Antibody mutations along an acidic face of a DUF1292 protein

A tryptophan sits among aspartates and glutamates on a helical face of the DUF1292 domain-containing protein from Paenibacillaceae, offering a broad, flat ring on a highly charged surface. The designs below were variants of an antibody Fv modelled against that face. Every structure and every statement about binding here came from computation, and none from experiment.

The target sequence: MNITIRNAQLEQVPEPERGYIGKVELVVEGHAEPYEVTLFTKRGKEWDYSLHFLNEPGKEEEILALETLISEDDDMFDRIIDAVWDFYEANEEQSASE

The starting antibody: VH: QVQLVQSGAEVKKPGASVKVSCKAFGYNFTHNPMHWVRQAPGQGLEWVGWIDPYFLDTNYAQKFQGRVTMTRDTSISTAYMELSRLRSDDTAVYYCARARPRGGGLDIWGQGTMVTVSS VL: DIQMTQSPSSVSASVGDRVTIACRASESVGNYLNWYQQRPGKAPQLLIYAASRLHSGVPSRFSGSGSGTDFTLTINSLQPEDFATYYCQQSYSDTFTFGGGTKLEIK

A model of the two together, with the target as the first chain:
């Protein structure tokens, strides 16, 4: 399954939770519609997620396959987390240089 | 290759402080929490604390509260643990370890830094 | 702090044996339970995380089970490289804690 991260954003959750909420736009090659993954953590200990279609509903079998992959492949999940950080850091650097 | 490389062994007198460094290679240092774990000779593992290297959030085990400080320098991808008012029972190997995003398991460990406290 | 109790503290076994190590938490930790292997003179290495998930590169003869307060590490068909000390560790609370360890020795 070929997955492209198209966009991401990250927001720090203030006290008392001190966690993060991320949103990632995923495109899967051959799938009908793009996806959004909402990523969240409390105090940065462990990340969890929810998966849904970005805009228009796609095929149920396709989103279920992606859900299975995300839930079972921890290395791919780690790469999604790294990507959300990479997008966030790139936006921070651009803002600082303006 | 992802790895953590720690500073060399230290010999200290009671009452002194020690600062151990942990340099990260092969991944973006600020993306994962960093933990510190110690092991006295012939003993088990003991968790010292944790740092979020991006936002500098920390949490320490109660027995180290007030004596330990965890910091980092993102420009050289390095975490630090400083332990003050050293006692002979602080003699241990001190490890840094990276946590996975899911599950919280410590998947990459430094080689350890022996800290010996003797008069 | 959540107290983690391992049993047995040591076990003698032979190559090819099946070994089971128990870990009990003083309160529920859900599935936030990790297992580590430490060979003499080496840093610990992650074996199992989230109670039952095998860390990358860990042989399938290792397995973890349990949830809540009672957890088990099982090693099927022991190999010579498996003689080491094993630790459980909870990652549920804000302060992590390790079990006391189980030393696996050659019989």
């Amino acid at each position: 399954m070929n997955i492209t991260i198209r966009n991401a954003q990250l927001e720090q959750v203030p006290e008392p939770e001190r966690g993060y909420i991320g949103k990632v736009e995923l495109v899967v090659e051959g799938h009908a519609e793009p996806y959004e993954v909402t990523l969240f953590t409390k105090r940065g200990k462990e990340w969890d997620y929810s998966l849904h279609f970005l805009n228009e509903p796609g095929k149920e079998e396709e989103i279920l396959a992606l859900e299975t992959l995300i839930s079972e492949d921890d290395d791919m999940f780690d790469r999604i987390i790294d990507a959300v950080w990479d997008f966030y850091e790139a936006n921070e650097e651009q803002s600082a240089s303006e | 290759q992802v790895q953590l490389v720690q500073s060399g062994a230290e010999v200290k007198k009671p009452g002194a402080s020690v600062k151990v460094s942990c340099k990260a290679f092969g991944y973006n240092f600020t993306h994962n929490p960093m933990h510190w774990v110690r092991q006295a000779p012939g003993q088990g593992l003991e968790w010292v604390g944790w740092i979020d290297p991006y936002f500098l959030d920390t949490n320490y085990a109660q027995k180290f509260q007030g004596r330990v400080t965890m910091t980092r320098d993102t420009s050289i991808s390095t975490a630090y643990m400083e332990l003050s008012r050293l006692r002979s029972d602080d003699t241990a190997v001190y490890y840094c370890a990276r946590a996975r995003p899911r599950g919280g398991g410590l998947d990459i460990w430094g080689q350890g830094t022996m800290v010996t406290v003797s008069s | 702090d959540i107290q983690m109790t391992q049993s047995p503290s040591s076990v003698s076994a032979s190559v090819g044996d099946r070994v089971t190590i128990a870990c009990r938490a003083s309160e529920s930790v859900g599935n936030y339970l990790n297992w580590y292997q430490q060979r003499p003179g080496k840093a610990p290495q992650l074996l199992i995380y989230a109670a039952s998930r095998l860390h990358s590169g860990v042989p399938s003869r290792f397995s973890g089970s349990g949830s809540g307060t009672d957890f088990t590490l099982t090693i099927n068909s022991l190999q010579p490289e498996d003689f080491a000390t094993y630790y459980c560790q909870q990652s549920y609370s804000d302060t992590f804690t390790f079990g006391g360890g189980t030393k696996l020795e050659i019989k």

Residues are numbered sequentially along each chain, rather than by an antibody convention. Antibody residues carry a VH or VL label, and all others belong to the target.

The tryptophan was Trp85, with Tyr20, Tyr88 and Glu89 nearby, and it faced the first two VH binding loops, CDR-H1 and CDR-H2. In CDR-H3, VH Arg100 and VH Arg102 began with salt bridges to Asp78 and Asp74, respectively. The VL loops reached Asp74 as well as a target loop running from Arg43 to Trp47. Each design was made from, and compared with, the best one up to that point, called the parent sequence.

The first design combined VH Y54H/VL Y32W and was predicted to strengthen binding. VH His54 lay against Trp85, Tyr88 and Glu89, just as the tyrosine had, and VL Trp32 likewise kept its predecessor's packing against Glu46. Nearby, VH Phe55 gained contact with Tyr88. The smaller ring at VH 54 may have given its neighbor room to settle, but neither mutation could be credited separately. Both entered the parent sequence.

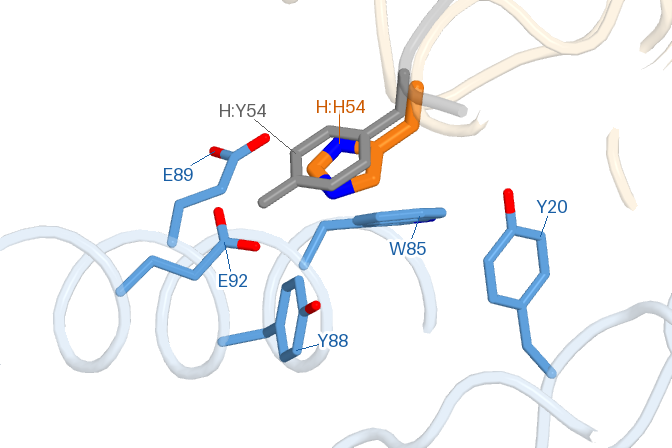
VH Y54H is shown with the old side chain in gray, the new one in orange, and target residues including Trp85, Tyr88 and Glu89 in blue. In every panel, a dashed line is a polar contact in that particular model; the description keeps to bonds found in a majority of the models.

With VH F55W/G103Y, predicted binding stayed about the same. VH Trp55 left Trp85 and Tyr88, lying against Gln12 and Tyr20, with a hydrogen bond to Tyr20 and another from its backbone to Arg18. VH Tyr103 only grazed Asp74. The new polar contacts may have roughly repaid the lost aromatic packing, and neither mutation was kept.

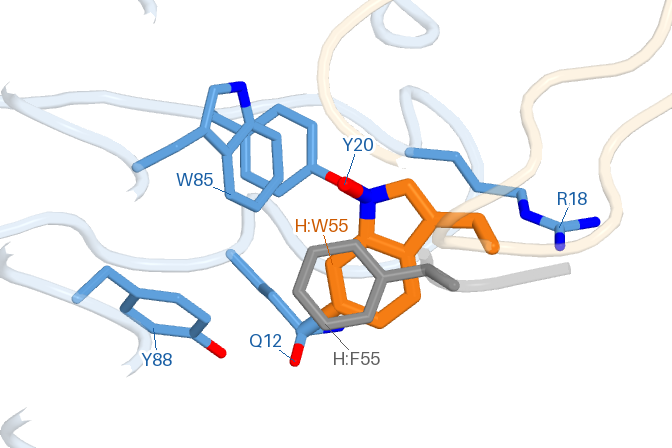
VH F55W is drawn with target Gln12, Arg18, Tyr20, Trp85 and Tyr88.

VH G103Y by itself made little difference to predicted binding. The glycine had only brushed Glu46, whereas the tyrosine hydrogen-bonded to it through the backbone and rested against Asp74. Meanwhile, VH Pro101 lost its packing with Phe77, and VH Arg102 with Ser71. The loop appeared to accommodate the ring at its neighbors' expense, and the parent sequence stood.

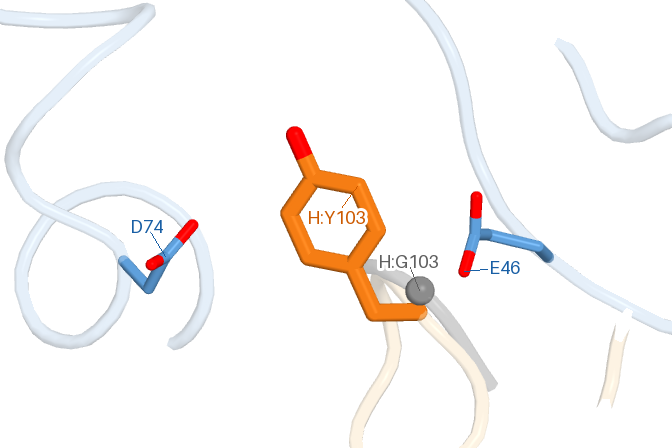
VH G103Y appears beside target Glu46 and Asp74.

Replacing a ring with a flexible, charged chain, VH F55K was predicted to leave binding essentially unchanged. The phenylalanine had touched Tyr20, Trp85 and Tyr88, while the lysine lay against Gln12. That aromatic cluster looked valuable, yet the result suggested that this position could do without it. VH Phe55 stayed in the parent sequence.

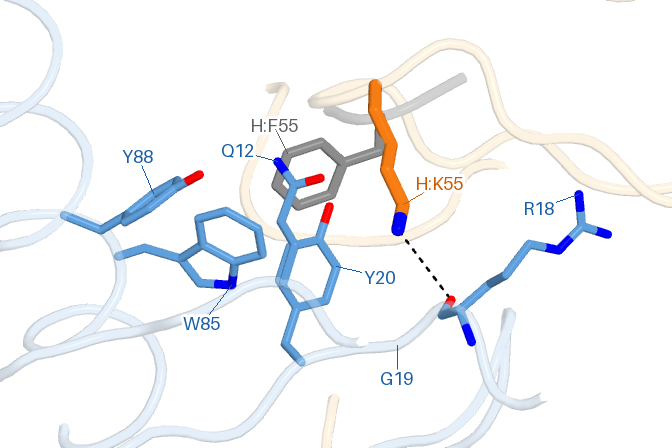
VH F55K is shown with target residues including Gln12, Tyr20, Trp85 and Tyr88.

Next came VL N31S, in CDR-L1, which was predicted to neither strengthen nor weaken binding. Neither asparagine nor serine made lasting contact with the target, so this exchange of small polar residues presumably had little to act on. It was not carried forward.

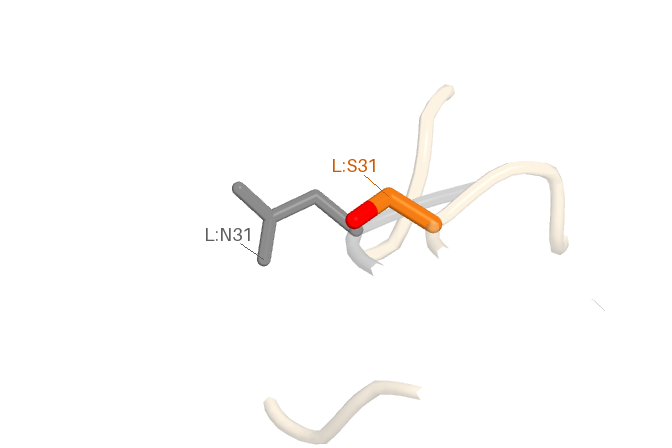
VL N31S is shown with no target residue close enough to draw.

The combination VH N28G/VH D57E/VL D94T left predicted binding level with the parent sequence. VH Asp57 had formed salt bridges with Arg18 and Arg43, and the longer glutamate paired with Arg18 and Lys45. VL Thr94 gave up the aspartate's bridge to Lys45, and VH Gly28 lost a faint contact with Glu89. Lys45 had in effect changed acidic partners, which may explain the even result. The set was dropped.

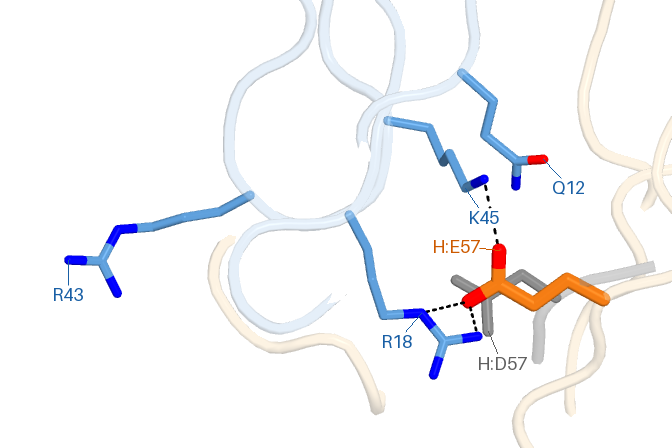
VH D57E is drawn among target Gln12, Arg18, Arg43 and Lys45.

For VH H54Y/VL S93G, the prediction was about equal binding. The restored VH Tyr54 met Trp85 and Tyr88, though not Glu89, and VL Gly93 preserved a backbone hydrogen bond to Lys45, which needs no side chain. Either ring therefore seemed acceptable at VH 54, a caution against assigning the earlier gain to histidine alone. The parent sequence was unchanged.

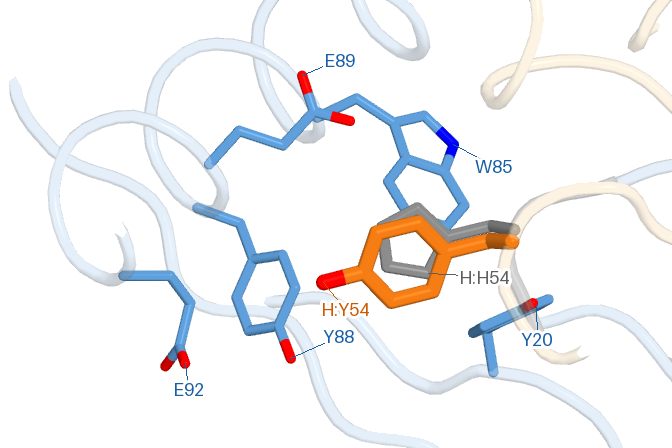
VH H54Y appears with target residues including Trp85, Tyr88 and Glu89.

VH P101G/VL S91T had no clear effect on predicted binding. Glycine kept the backbone-to-backbone hydrogen bond with Trp47 but surrendered the proline ring's packing against Trp47, Phe77, Asp78 and Ile81. In CDR-L3, VL Thr91 hydrogen-bonded to Glu46, which the serine had only skimmed. The gain may have offset the loss, and neither mutation was adopted.

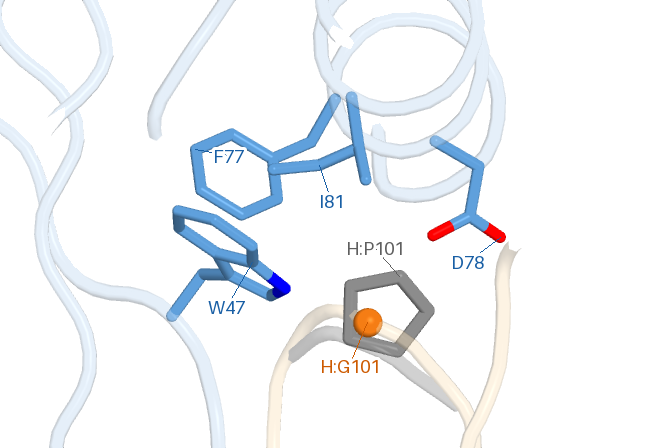
VH P101G is shown against target Trp47, Phe77, Asp78 and Ile81.

Back in CDR-H2, VH H54I was predicted to weaken binding. Isoleucine held on to Trp85 but lost Tyr88 and Glu89, and VH Phe55 also parted from Tyr88. A branched aliphatic side chain probably could not cover this patch as the flat rings of histidine and tyrosine did, so shape seemed to matter more than hydrophobicity. Histidine was retained.

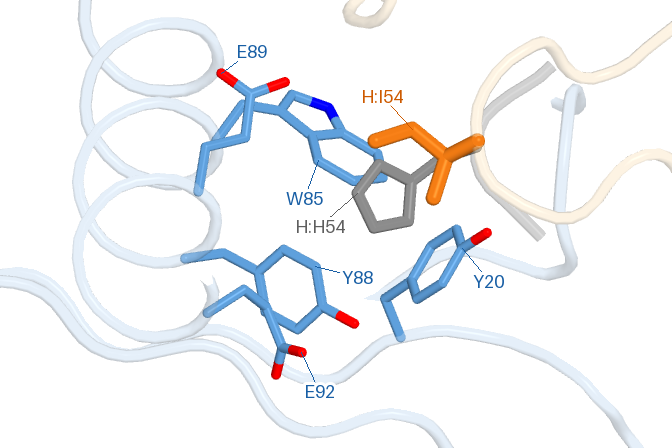
VH H54I is drawn with target residues including Trp85, Tyr88 and Glu89.

With VH R102V, binding was predicted to weaken. The arginine had formed a salt bridge with Asp74, hydrogen-bonded to the Ile70 backbone and lain along Ser71 and Phe77. Valine still touched Asp74 and Phe77 but could make neither polar interaction. Packing alone seemed a poor substitute for reach and charge, and the arginine stayed.

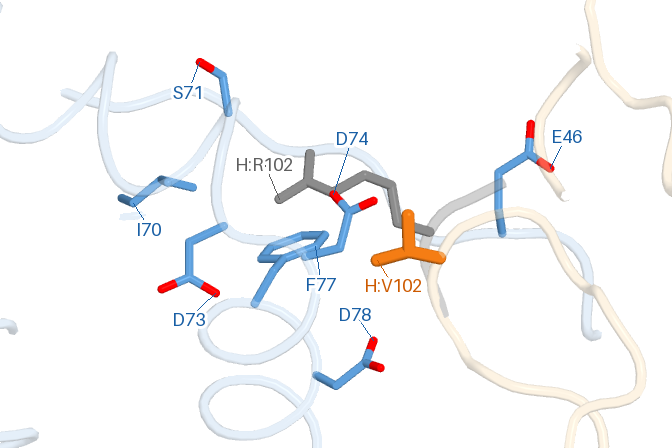
VH R102V appears with target residues including Ile70, Ser71, Asp74 and Phe77.

VH D52N/G103Y/G105A was predicted to strengthen binding. VH Asn52 traded the aspartate's hydrogen bond with Tyr20 for one to the Arg43 backbone, plausibly because an amide can donate to a carbonyl where a carboxylate cannot. VH Pro33 and VH Trp50 gained packing against Lys45, although VL Tyr92 lost its hydrogen bond there. VH Tyr103 only brushed Ser71 and Asp74, and VH 105 had no lasting contact before or after. The tyrosine had been neutral alone, so the gain probably involved the other mutations or the combination. All three joined the parent sequence.

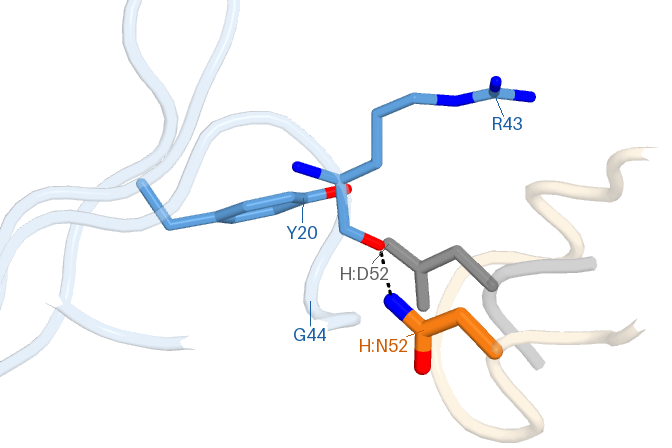
VH D52N is shown near target Tyr20, Arg43 and Gly44.

The reversion VL W32Y was predicted to strengthen binding further. Both rings rested against Glu46, but tyrosine also hydrogen-bonded to it, as did the backbone of VH Tyr103. A phenolic hydroxyl suits a carboxylate, which likely explained the preference in this setting. The tyrosine was carried forward.

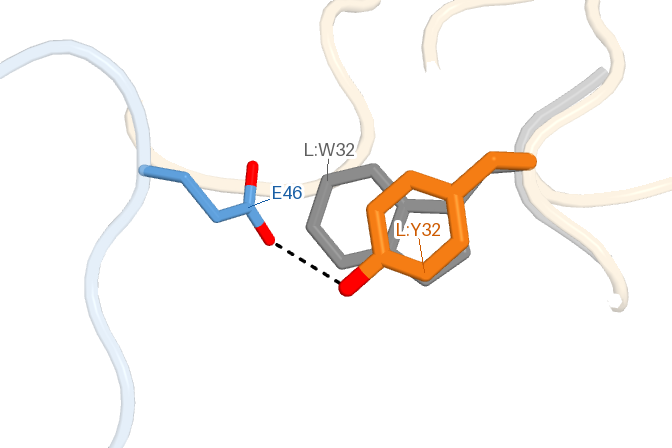
VL W32Y is drawn beside target Glu46.

For VH P33V/VH R100S/VL Y32W, the prediction was far weaker binding. In the parent sequence, VH Arg100 bridged both Asp75 and Asp78 and hydrogen-bonded to the Asp74 backbone. Serine made no lasting contact, and VH Val33 lost the proline's hold on Lys45. The antibody shifted, with VL Trp32 moving from Glu46 to Gly44 and Lys45. Removing a positive charge from the acidic cluster was a plausible cause, though not an isolated one. The design was discarded.

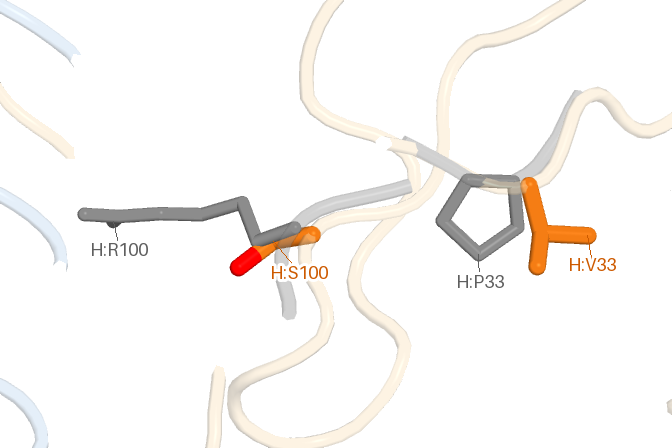
VH R100S and VH P33V are shown with the earlier antibody overlaid on the new pose and no target residue close enough to draw.

VH P33A/R100S/P101N was predicted to weaken binding and was not kept. Serine again lost the salt bridges, and VH Ala33 scarcely reached Gly44 and Lys45. VH Asn101 preserved the backbone bond to Trp47 and the packing with Phe77 and Ile81, adding a hydrogen bond to Asp78. Giving that aspartate a new partner may have softened the loss.

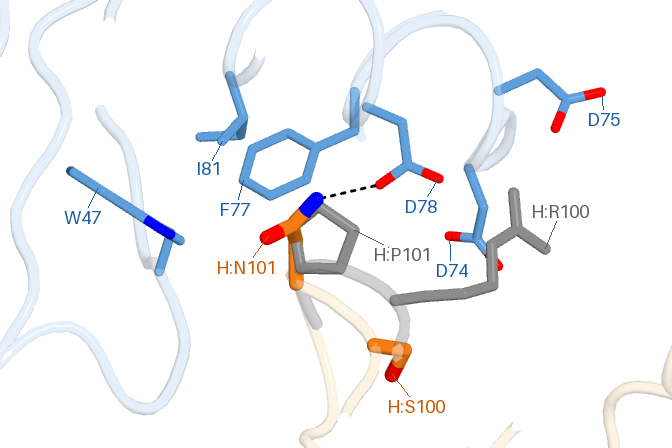
VH P101N and VH R100S appear with target Trp47, Asp74, Asp75, Phe77, Asp78 and Ile81.

Under VH F55H/R100Y, predicted binding weakened sharply. The antibody adopted a different pose, with VH His55 against Arg18 instead of the aromatic cluster and VH Tyr100 merely grazing Glu89. Since VH 55 had tolerated other residues, the missing arginine was the likelier cause. The parent sequence stood.

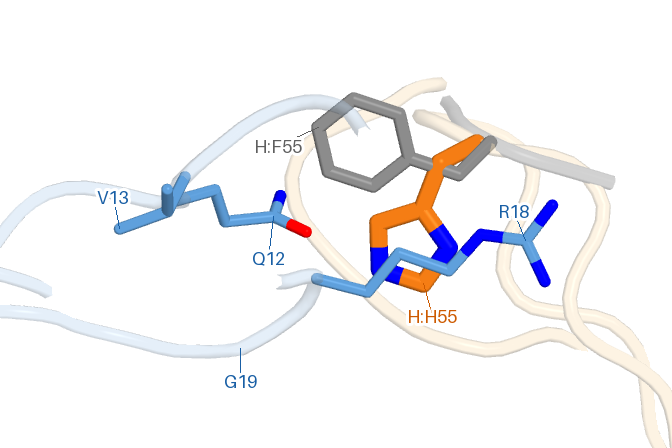
VH F55H is shown near target Gln12, Val13, Arg18 and Gly19, with the earlier antibody overlaid on the new pose.

The pair VH P33S/R100H was predicted to weaken binding greatly. VH His100 touched Asp74 but made no salt bridges, and VH Ser33 kept only a glancing contact with Lys45. Shorter and mostly uncharged, histidine probably could not stand in for arginine, although losing the proline may also have hurt. Both mutations were dropped.

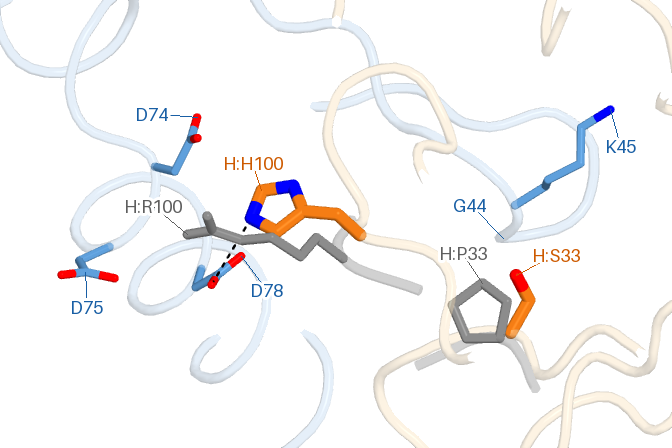
VH R100H and VH P33S are drawn with target Gly44, Lys45, Asp74, Asp75 and Asp78.

VH R102G was predicted to weaken binding severely. The arginine had engaged Ile70, Ser71, Asp74 and Phe77, and with glycine the antibody could not be placed reliably, so no new contacts could be read. Valine had at least preserved some packing, which may explain its smaller penalty in an earlier parent sequence. The arginine was retained.

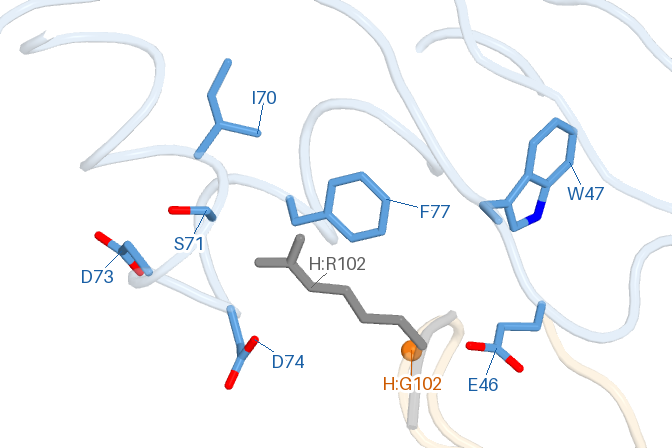
VH R102G appears with target residues including Ile70, Ser71, Asp74 and Phe77.

With VH D57N/R100Q, the prediction was much weaker binding. VH Asn57 exchanged a salt bridge with Arg43 for a hydrogen bond to its backbone, while VH Gln100 left the aspartates and only brushed Lys45. Neutral amides apparently could not replace the two charges, though their separate costs were unknown. Neither mutation was kept.

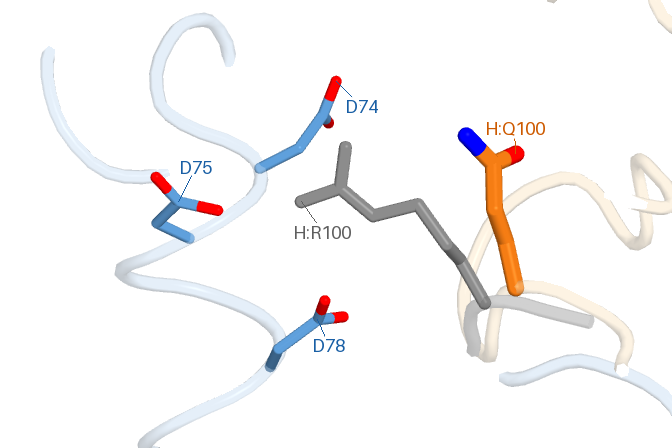
VH R100Q is shown beside target Asp74, Asp75 and Asp78.

The best design overall was the one produced by the VL W32Y reversion. It differed from the start by VH D52N/Y54H/G103Y/G105A and was predicted to bind far more strongly, through a confidently modelled interface.

Its sequence: VH: QVQLVQSGAEVKKPGASVKVSCKAFGYNFTHNPMHWVRQAPGQGLEWVGWINPHFLDTNYAQKFQGRVTMTRDTSISTAYMELSRLRSDDTAVYYCARARPRYGALDIWGQGTMVTVSS VL: DIQMTQSPSSVSASVGDRVTIACRASESVGNYLNWYQQRPGKAPQLLIYAASRLHSGVPSRFSGSGSGTDFTLTINSLQPEDFATYYCQQSYSDTFTFGGGTKLEIK

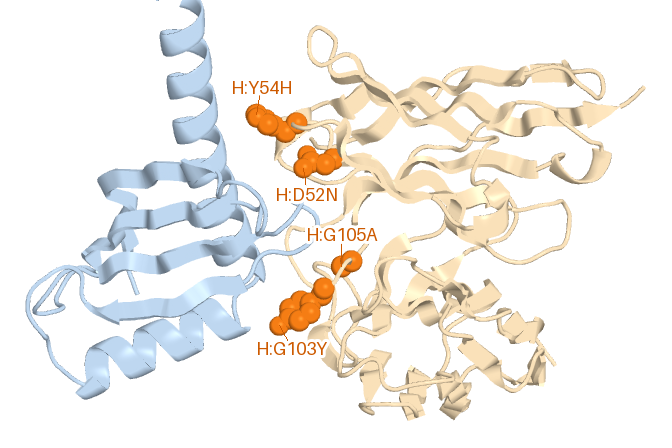
The whole final complex is shown with the target in pale blue, the antibody in pale orange, and the side chains that differ from the start as orange spheres.

Above all, the predictions favored two arginines facing the acidic stretch: VH 102 reaching Asp74 and the Ile70 and Ser71 backbones, and VH 100 bridging Asp75 and Asp78. Single mutations supported the first. Every design lacking the second fared worse, though each carried other mutations too.

Around those anchors, the predictions favored a flat ring at VH 54 against Trp85 and Tyr88, tyrosine at VL 32 for Glu46, and VH Asn52 at the Arg43 backbone in company with VH Tyr103 and VH Ala105. VH 55 and VL 31 tolerated the changes tried, while VH Pro33 was never tested apart from VH Arg100. The choices to avoid were short or neutral replacements for either arginine and a branched aliphatic side chain at VH 54.